Client: How can an antibody hold a site where greasy side chains lie right beside acidic ones? The target is a BRCT domain-containing protein from Nicotiana attenuata.

Target sequence: MPFNLRDEDYELKYKTKLKGAVIRAKTYPQALLKGYDIHLAAHVHPPVGTLSAIVKSAGGNVIHGLDQVKDYSKTIFVACEEDMDEALSAVKKGIWTFSSDWFMSCIMKQELDLGAPQFAESL

Starting antibody Fv: VH: EVQLVESGGGLIQPGGSLRLSCSASEFTLSDAAMTWVRQAPGKGLEWVSIILRAGNTYYADSVKGRFSISRDDSRNTLYLQMNSLRAEDTAVYYCARAKYDESLGRIRSGADIWGQGTMVTVSS VL: QSALTQPPSASGSPGQSVTISCTGTRSNIGNMRGVSWYQQHPGKAPKLIISETSIRASGVPARFSGSKSGNRASLTVSGLQTEDEADYYCSSFDVQDLSRVFGTGTKVTVL

Here is the predicted structure of the unmutated complex.
Amino acid sequence: MPFNLRDEDYELKYKTKLKGAVIRAKTYPQALLKGYDIHLAAHVHPPVGTLSAIVKSAGGNVIHGLDQVKDYSKTIFVACEEDMDEALSAVKKGIWTFSSDWFMSCIMKQELDLGAPQFAESL
Amino acid sequence: EVQLVESGGGLIQPGGSLRLSCSASEFTLSDAAMTWVRQAPGKGLEWVSIILRAGNTYYADSVKGRFSISRDDSRNTLYLQMNSLRAEDTAVYYCARAKYDESLGRIRSGADIWGQGTMVTVSS
Amino acid sequence: QSALTQPPSASGSPGQSVTISCTGTRSNIGNMRGVSWYQQHPGKAPKLIISETSIRASGVPARFSGSKSGNRASLTVSGLQTEDEADYYCSSFDVQDLSRVFGTGTKVTVL
């Protein structure tokens, strides 16, 4: 067995979810993220460029740092473990903070689940 | 059986240093977030430190600057280097696994596997 | 620094229900953060029984249940059995301290 089989399964999982998310964003009206500002952590998977396209297709606005937050109740930070320091800063400021898996799940369902446990909760 | 076994505890004078080890069996340590939690005799649980899958480390304020968490993937072993020890560091030290949940895309709120603990006594 | 407040003890006869409260603040339980619960028998390591406020850990009997409302979480042990006699700790992430906090602990006695 490849010693990195779990990492390869993880990458395949994200690639499969990405394909589904792109199809759904093209199929549905651009309303899911209307009015939301989305910040994406630098090391997210799928990459920032890809997630930015999904955000825009779903009607959201991509912002480029926590210093650009205008309305905390309409701002979401999509975080990853590699950028946990930024995630903790976001959490302390009261910014909604979730994983990229949460984000992809929301896109696939066409439903924002803001009641889900937030990213830094398990720290 | 998935297991964690701590070692390296003992009696030490204030200002001294100890390194605790936590050996993992039947799971890959770097696939999980790993944490140290301590319990002073007759007292409750206190979080000490965590190392994430990505290698980021975080510490409780009470130990920051004195303790260092690390892991050696080739030995599947977690470490806690404890420097400048104080009487209030006297406790049983547990290592624990905070398992990543693929369905949630994050670490669950809770450590699902614990070692038996190793006792550190800092006599003043 | 901060700890979640639990009653120091609780008791019940076999077959009864015991509910343990865990009171925090807006920066931990009162924030949208999950609560975990641990059981600890004397001389043993803690054992996870509830994660994410209400999700039982693998192998934990259905008589254990968890919930929260506002700044308060609760663990209920229904159908109390002698092996349920143990110390119980709640835990939550605190967004002000950016750290994991534990409750003060509750000793459950089965009469």
């Amino acid at each position: 067995m490849p010693f990195n089989l779990r990492d390869e399964d993880y990458e395949l999982k994200y690639k499969t979810k990405l394909k589904g998310a792109v199809i759904r964003a093209k199929t549905y009206p651009q309303a899911l993220l209307k009015g939301y500002d989305i910040h994406l952590a630098a090391h997210v998977h799928p990459p920032v460029g890809t997630l930015s396209a999904i955000v825009k297709s779903a009607g959201g606005n991509v912002i480029h740092g926590l210093d650009q937050v205008k309305d905390y109740s309409k701002t979401i930070f999509v975080a990853c473990e590699e950028d946990m320091d930024e995630a903790l800063s976001a959490v302390k400021k009261g910014i909604w903070t979730f994983s990229s898996d949460w984000f992809m799940s929301c896109i696939m369902k066409q439903e924002l689940d803001l009641g889900a446990p937030q990213f830094a909760e398990s720290l | 059986e998935v297991q964690l076994v701590e070692s390296g505890g003992g009696l030490i004078q204030p200002g001294g240093s100890l390194r605790l080890s936590c050996s993992a069996s039947e799971f890959t340590l770097s696939d999980a977030a790993m944490t140290w939690v301590r319990q002073a005799p007759g007292k409750g649980l206190e979080w000490v430190s965590i190392i994430l899958r990505a290698g980021n480390t975080y510490y409780a304020d009470s130990v920051k600057g004195r303790f260092s968490i690390s892991r050696d993937d080739s030995r599947n072993t977690l470490y806690l280097q404890m420097n400048s020890l104080r009487a209030e560091d006297t406790a049983v030290y547990y290592c624990a696994r905070a398992k990543y949940d693929e369905s949630l895309g994050r670490i669950r709120s809770g450590a699902d596997i614990w070692g038996q603990g190793t006792m550190v006594t800092v006599s003043s | 620094q901060s700890a979640l407040t639990q009653p120091p003890s609780a008791s019940g006869s076999p077959g009864q229900s015991v509910t343990i409260s865990c009171t925090g603040t807006r920066s931990n339980i009162g924030n949208m953060r999950g609560v975990s619960w641990y059981q600890q028998h004397p001389g043993k390591a803690p054992k996870l029984i509830i994660s994410e406020t209400s999700i039982r850990a693998s192998g934990v009997p259905a008589r254990f249940s968890g919930s929260k409302s506002g700044n308060r979480a609760s663990l209920t042990v229904s159908g109390l059995q002698t092996e349920d006699e143990a110390d119980y700790y709640c835990s939550s992430f605190d967004v002000q301290d950016l750290s994991r906090v534990f409750g003060t602990g509750t000793k459950v006695t089965v009469l």

Consultant: It has to cover the nonpolar patches without stranding polar groups away from water. Here that means target M84, L88 and L123 on one hand, and E81, D85 and E121 on the other, with each chain numbered sequentially. Every structure and change in binding we discuss is computed, not measured.

Client: What happens with heavy-chain L52M and G105N?

Consultant: That pair is predicted to diminish binding. In CDR-H2, L52 rests against target M84, whereas methionine meets E81 instead, plausibly a poorer partner for a nonpolar side chain. N105 in CDR-H3 only grazes the target, as glycine does. The starting antibody remains the working design.

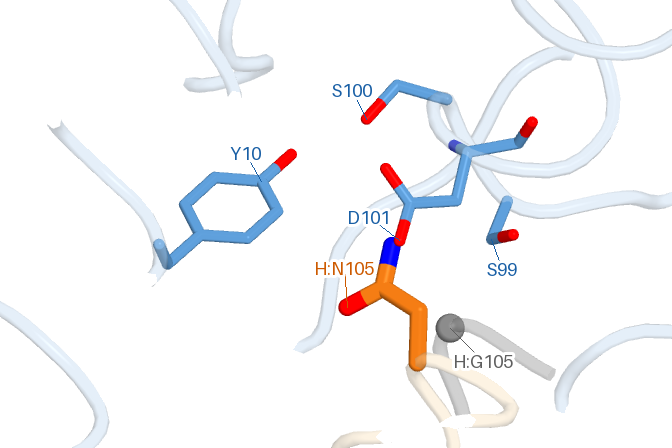
Heavy-chain G105N near target S99, S100 and D101, with the old side chain gray, the new one orange and target residues blue. In every panel, a dashed line is a polar contact in that particular model; the discussion ignores those that don't recur across predictions.

Client: And heavy-chain I50D with S109H?

Consultant: This variant is expected to be a much weaker binder, and has no reliable bound arrangement. I50 in CDR-H2 lies against target L123, so aspartate may bury a charge beside a leucine. S109 in CDR-H3 makes a backbone hydrogen bond to target S122, where histidine might crowd. Either could be responsible.

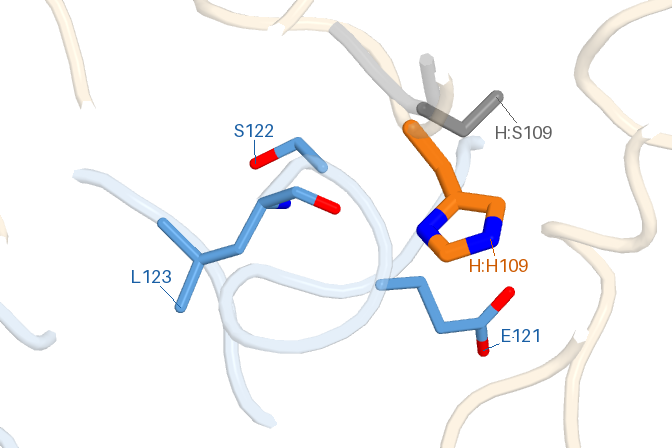
Heavy-chain S109H beside target E121, S122 and L123.

Client: How about two tyrosines, heavy-chain N56Y and R106Y?

Consultant: They are predicted to bind worse. Y106 keeps arginine's contact with target P117 and adds W102, but loses the hydrogen bond to S122. Y56 finds no lasting partner. The antibody also shifts, and CDR-H2 loses packing on target E81 and E82, which may outweigh the new aromatic contact.

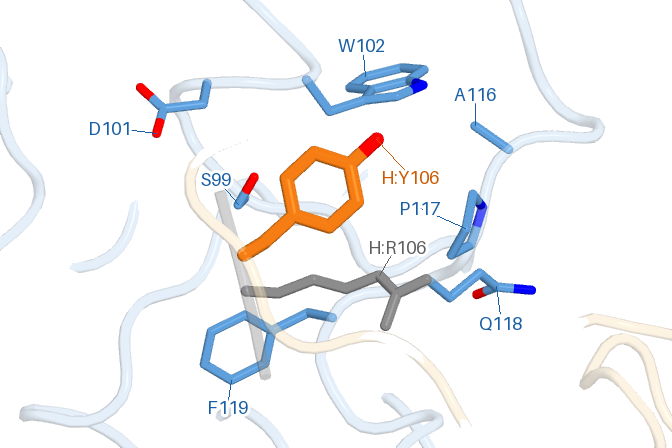
Heavy-chain R106Y with target W102, P117 and their neighbors.

Client: In CDR-L3, what do light-chain L98I and R100T do?

Consultant: Together they are predicted to diminish binding. L98 spans target L88 and K92, while isoleucine, branching nearer the backbone, reaches only L88. T100 packs against target L123, which arginine just brushes, but gives up a positive charge near E121. Lost reach and lost charge are both plausible costs.

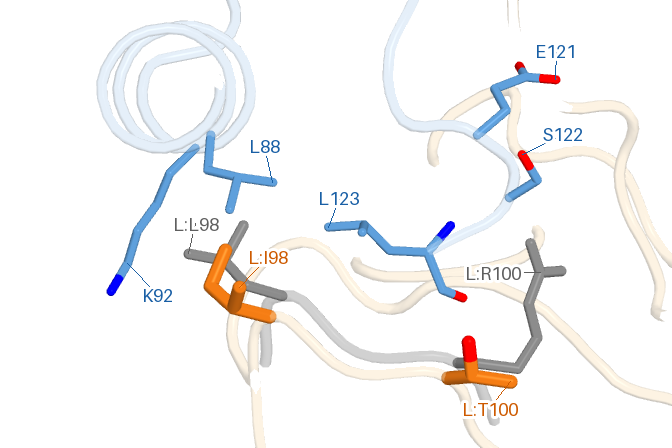
Light-chain L98I and R100T with target L88, K92, E121 and L123.

Client: What about heavy-chain N56K with light-chain F93L?

Consultant: The variant is predicted to bind far worse, and cannot be placed on the target with confidence. F93 in CDR-L3 bridges target L88 and L123, a gap leucine may underfill. N56 only skims target E81, E82 and M84, but lysine's effect there cannot be separated out.

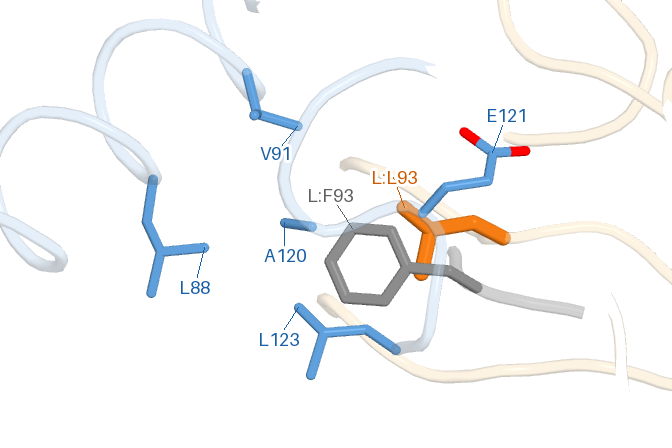
Light-chain F93L among target L88, V91, A120, E121 and L123.

Client: Suppose we take heavy-chain L52W and R53K.

Consultant: That is expected to be a much weaker binder. Tryptophan keeps target M84 and adds E81, A120 and S122, so touching more residues is no guarantee. Lysine still packs against target E81 and forms a backbone hydrogen bond, but arginine's salt bridge is gone. That loss may matter, as may the ring's bulk.

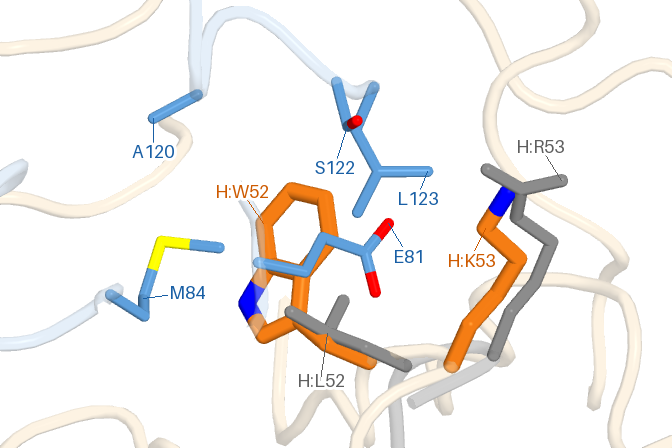
Heavy-chain L52W and R53K with target E81, M84, A120 and S122.

Client: And heavy-chain S109E plus light-chain R100Y?

Consultant: These are predicted to diminish binding sharply, leaving no dependable model of the complex. Both original residues sit by target S122. Adding an acid while removing a base, so close to target E121, probably makes the local charge less favorable.

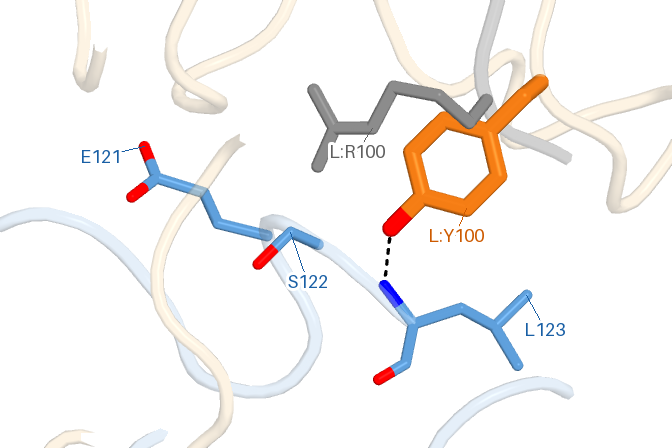
Light-chain R100Y next to target E121, S122 and L123.

Client: How do heavy-chain Y58A and I107N fare?

Consultant: They are predicted to bind much worse, with the antibody's placement uncertain. Y58 in CDR-H2 suits this mixed surface, covering target M84 and L88 while hydrogen bonding to D85. Alanine offers neither ring nor hydroxyl. I107 in CDR-H3 packs against target S122 and makes a backbone hydrogen bond to it, which asparagine might disturb.

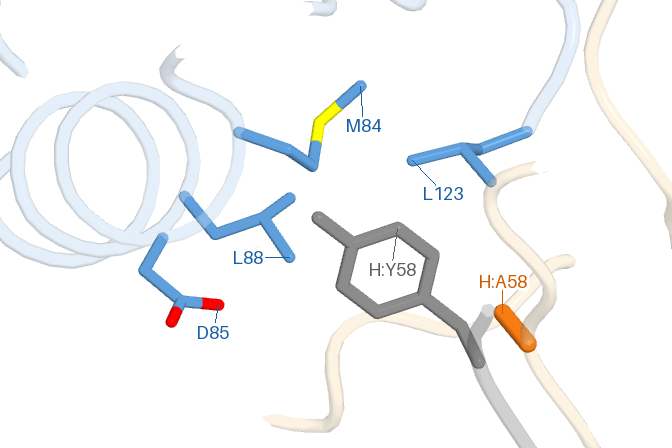
Heavy-chain Y58A facing target M84, D85, L88 and L123.

Client: What if light-chain F93L comes with light-chain V95W?

Consultant: Expect a far weaker binder, with no trustworthy docked structure. V95 sits against target V91, where tryptophan may not fit. Two different pairings with F93L now fare badly, which casts suspicion on losing the ring without proving it.

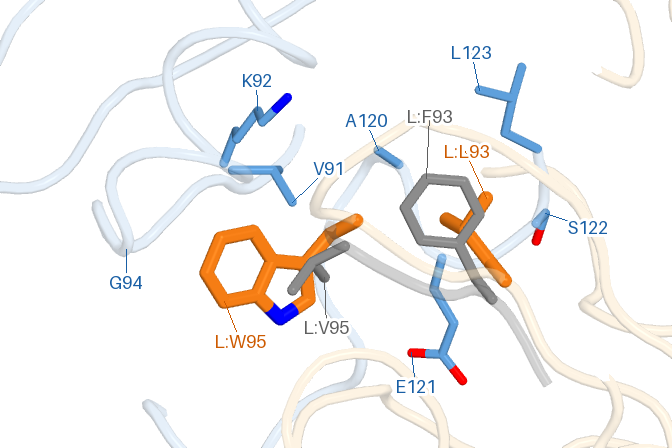
Light-chain F93L and V95W near target V91, K92 and L123, with the variant laid onto the earlier design's pose.

Client: What of heavy-chain A54V and light-chain L98F?

Consultant: This pair is predicted to boost binding, and the variant becomes the working design. Each larger side chain keeps its partners: V54 meets target E81 and E82, and F98 meets L88 and K92. They may fill those spaces more fully, though neither is tested alone. Light-chain R33 also gains a hydrogen bond to the target G115 backbone. Heavy-chain Y58 loses its bond to the target D85 backbone, so that bond seems dispensable.

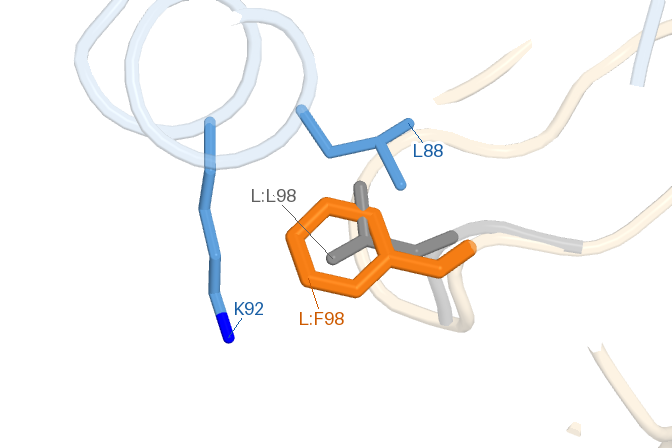
Light-chain L98F beside target L88 and K92.

Client: From there, what about heavy-chain E102D and light-chain R33L?

Consultant: The variant is predicted to bind worse than the working design. R33 in CDR-L1 lies along target G115, A116 and P117, with hydrogen bonds involving the backbone at G115 and E121. Leucine packs toward target V91, Q118, A120 and E121 instead, and both bonds disappear. In CDR-H3, D102 loses glutamate's backbone hydrogen bond to target K13. The new packing apparently does not repay those polar losses.

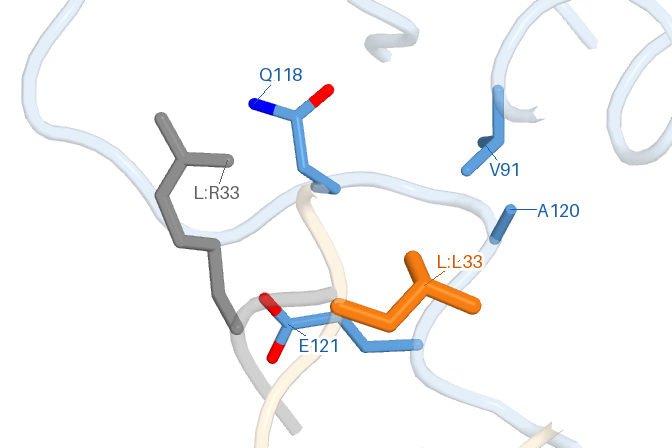
Light-chain R33L with target V91, Q118, A120 and E121, with the old binder laid onto the new pose.

Client: And heavy-chain R106K with light-chain R33Y?

Consultant: They are predicted to diminish binding greatly, and no convincing complex emerges. R106 now lies against target P117 and F119. Lysine keeps the charge but lacks arginine's flat guanidinium group, which stacks well on rings. Tyrosine may also be unable to follow the target loop as R33 does.

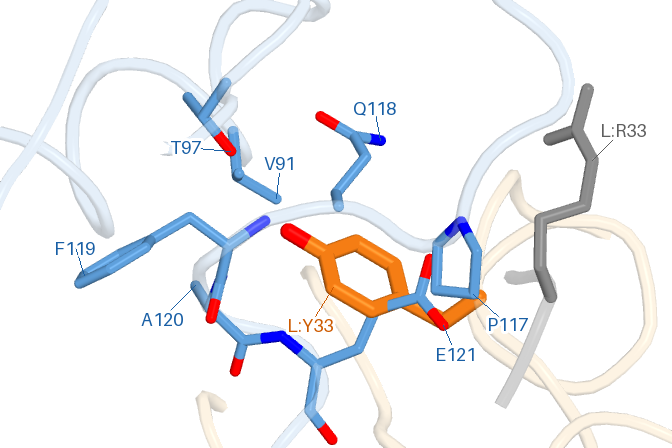
Light-chain R33Y near target P117, Q118 and E121, with the variant laid onto the earlier design's pose.

Client: Within CDR-H3, what do heavy-chain A98K and S109T do?

Consultant: This variant is expected to be a stronger binder, and takes over as the working design. Neither A98 nor S109 has a steady target contact beforehand. Lysine reaches the backbone of target S122 and L123 and hydrogen bonds there, while threonine packs against E121. A long, positive donor plausibly suits this acidic stretch, and threonine is a smaller, uncharged alternative to the earlier histidine and glutamate. The credit cannot be divided.

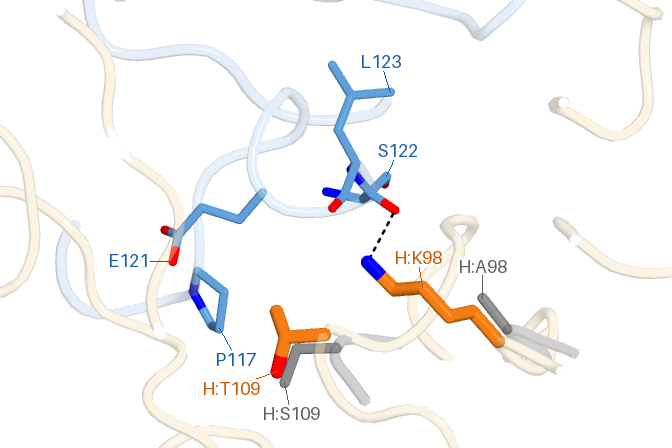
Heavy-chain A98K and S109T with target E121, S122 and L123.

Client: How about heavy-chain S103T and light-chain F93V?

Consultant: The pair is predicted to bind far worse, with no credible placement. S103 has no steady target partner, whereas F93 now touches target L88, A120, E121 and L123. Valine probably leaves a cavity among them, consistent with both leucine variants.

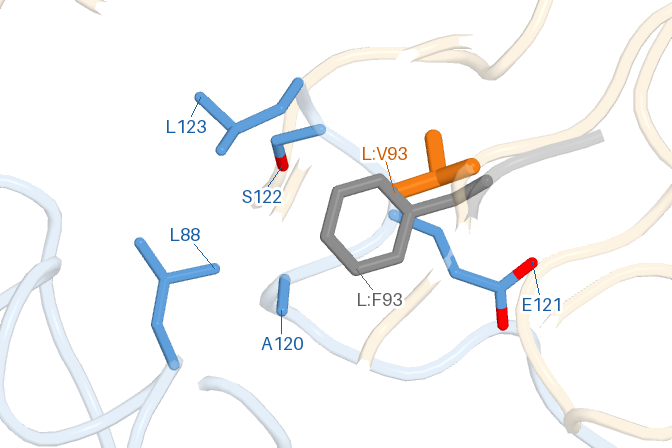
Light-chain F93V among target L88, A120, E121 and L123, with the variant laid onto the earlier design's pose.

Client: And heavy-chain D31E with Y100A?

Consultant: It is expected to be a much weaker binder. Position 31 in CDR-H1 has no steady contact either way, and Y100 only grazes target E81 and D101, so direct contacts explain little. The antibody shifts, and heavy-chain L104 and R106 lose their contacts with target S99 and F119, respectively. Perhaps Y100 supports the shape of CDR-H3.

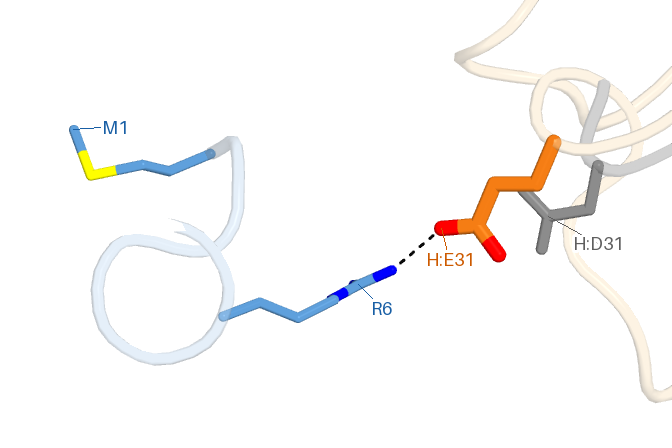
Heavy-chain D31E with target M1 and R6.

Client: Which design comes out best overall?

Consultant: The one carrying heavy-chain A54V, A98K and S109T with light-chain L98F. It is predicted to bind far better than the start, with a confidently modelled interface.

Final sequence: VH: EVQLVESGGGLIQPGGSLRLSCSASEFTLSDAAMTWVRQAPGKGLEWVSIILRVGNTYYADSVKGRFSISRDDSRNTLYLQMNSLRAEDTAVYYCARKKYDESLGRIRTGADIWGQGTMVTVSS VL: QSALTQPPSASGSPGQSVTISCTGTRSNIGNMRGVSWYQQHPGKAPKLIISETSIRASGVPARFSGSKSGNRASLTVSGLQTEDEADYYCSSFDVQDFSRVFGTGTKVTVL

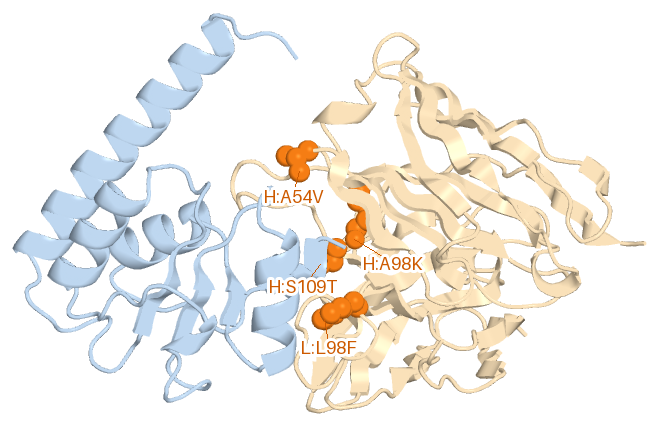
The whole final complex, with the target pale blue, the binder pale orange and side chains that differ from the start as orange spheres.

Client: So what does this target want from a binder?

Consultant: The predictions favor well-fitted nonpolar cover for target M84, L88, V91 and L123: heavy-chain I50, L52 and Y58, and light-chain F93, V95 and F98. Around that core, they favor heavy-chain R53 pairing with target E81, the Y58 hydroxyl meeting D85, and heavy-chain V54 filling in beside E81 and E82. Along target G115 to L123, they favor long basic side chains, namely heavy-chain K98 and R106 and light-chain R33 and R100, with compact heavy-chain T109 against E121.

They argue against shrinking light-chain F93 or heavy-chain Y58 and Y100, replacing those arginines, putting acids near target E121 and L123, or swapping small nonpolar contacts for tryptophan. Since every variant carries two mutations, each single-position preference remains an inference.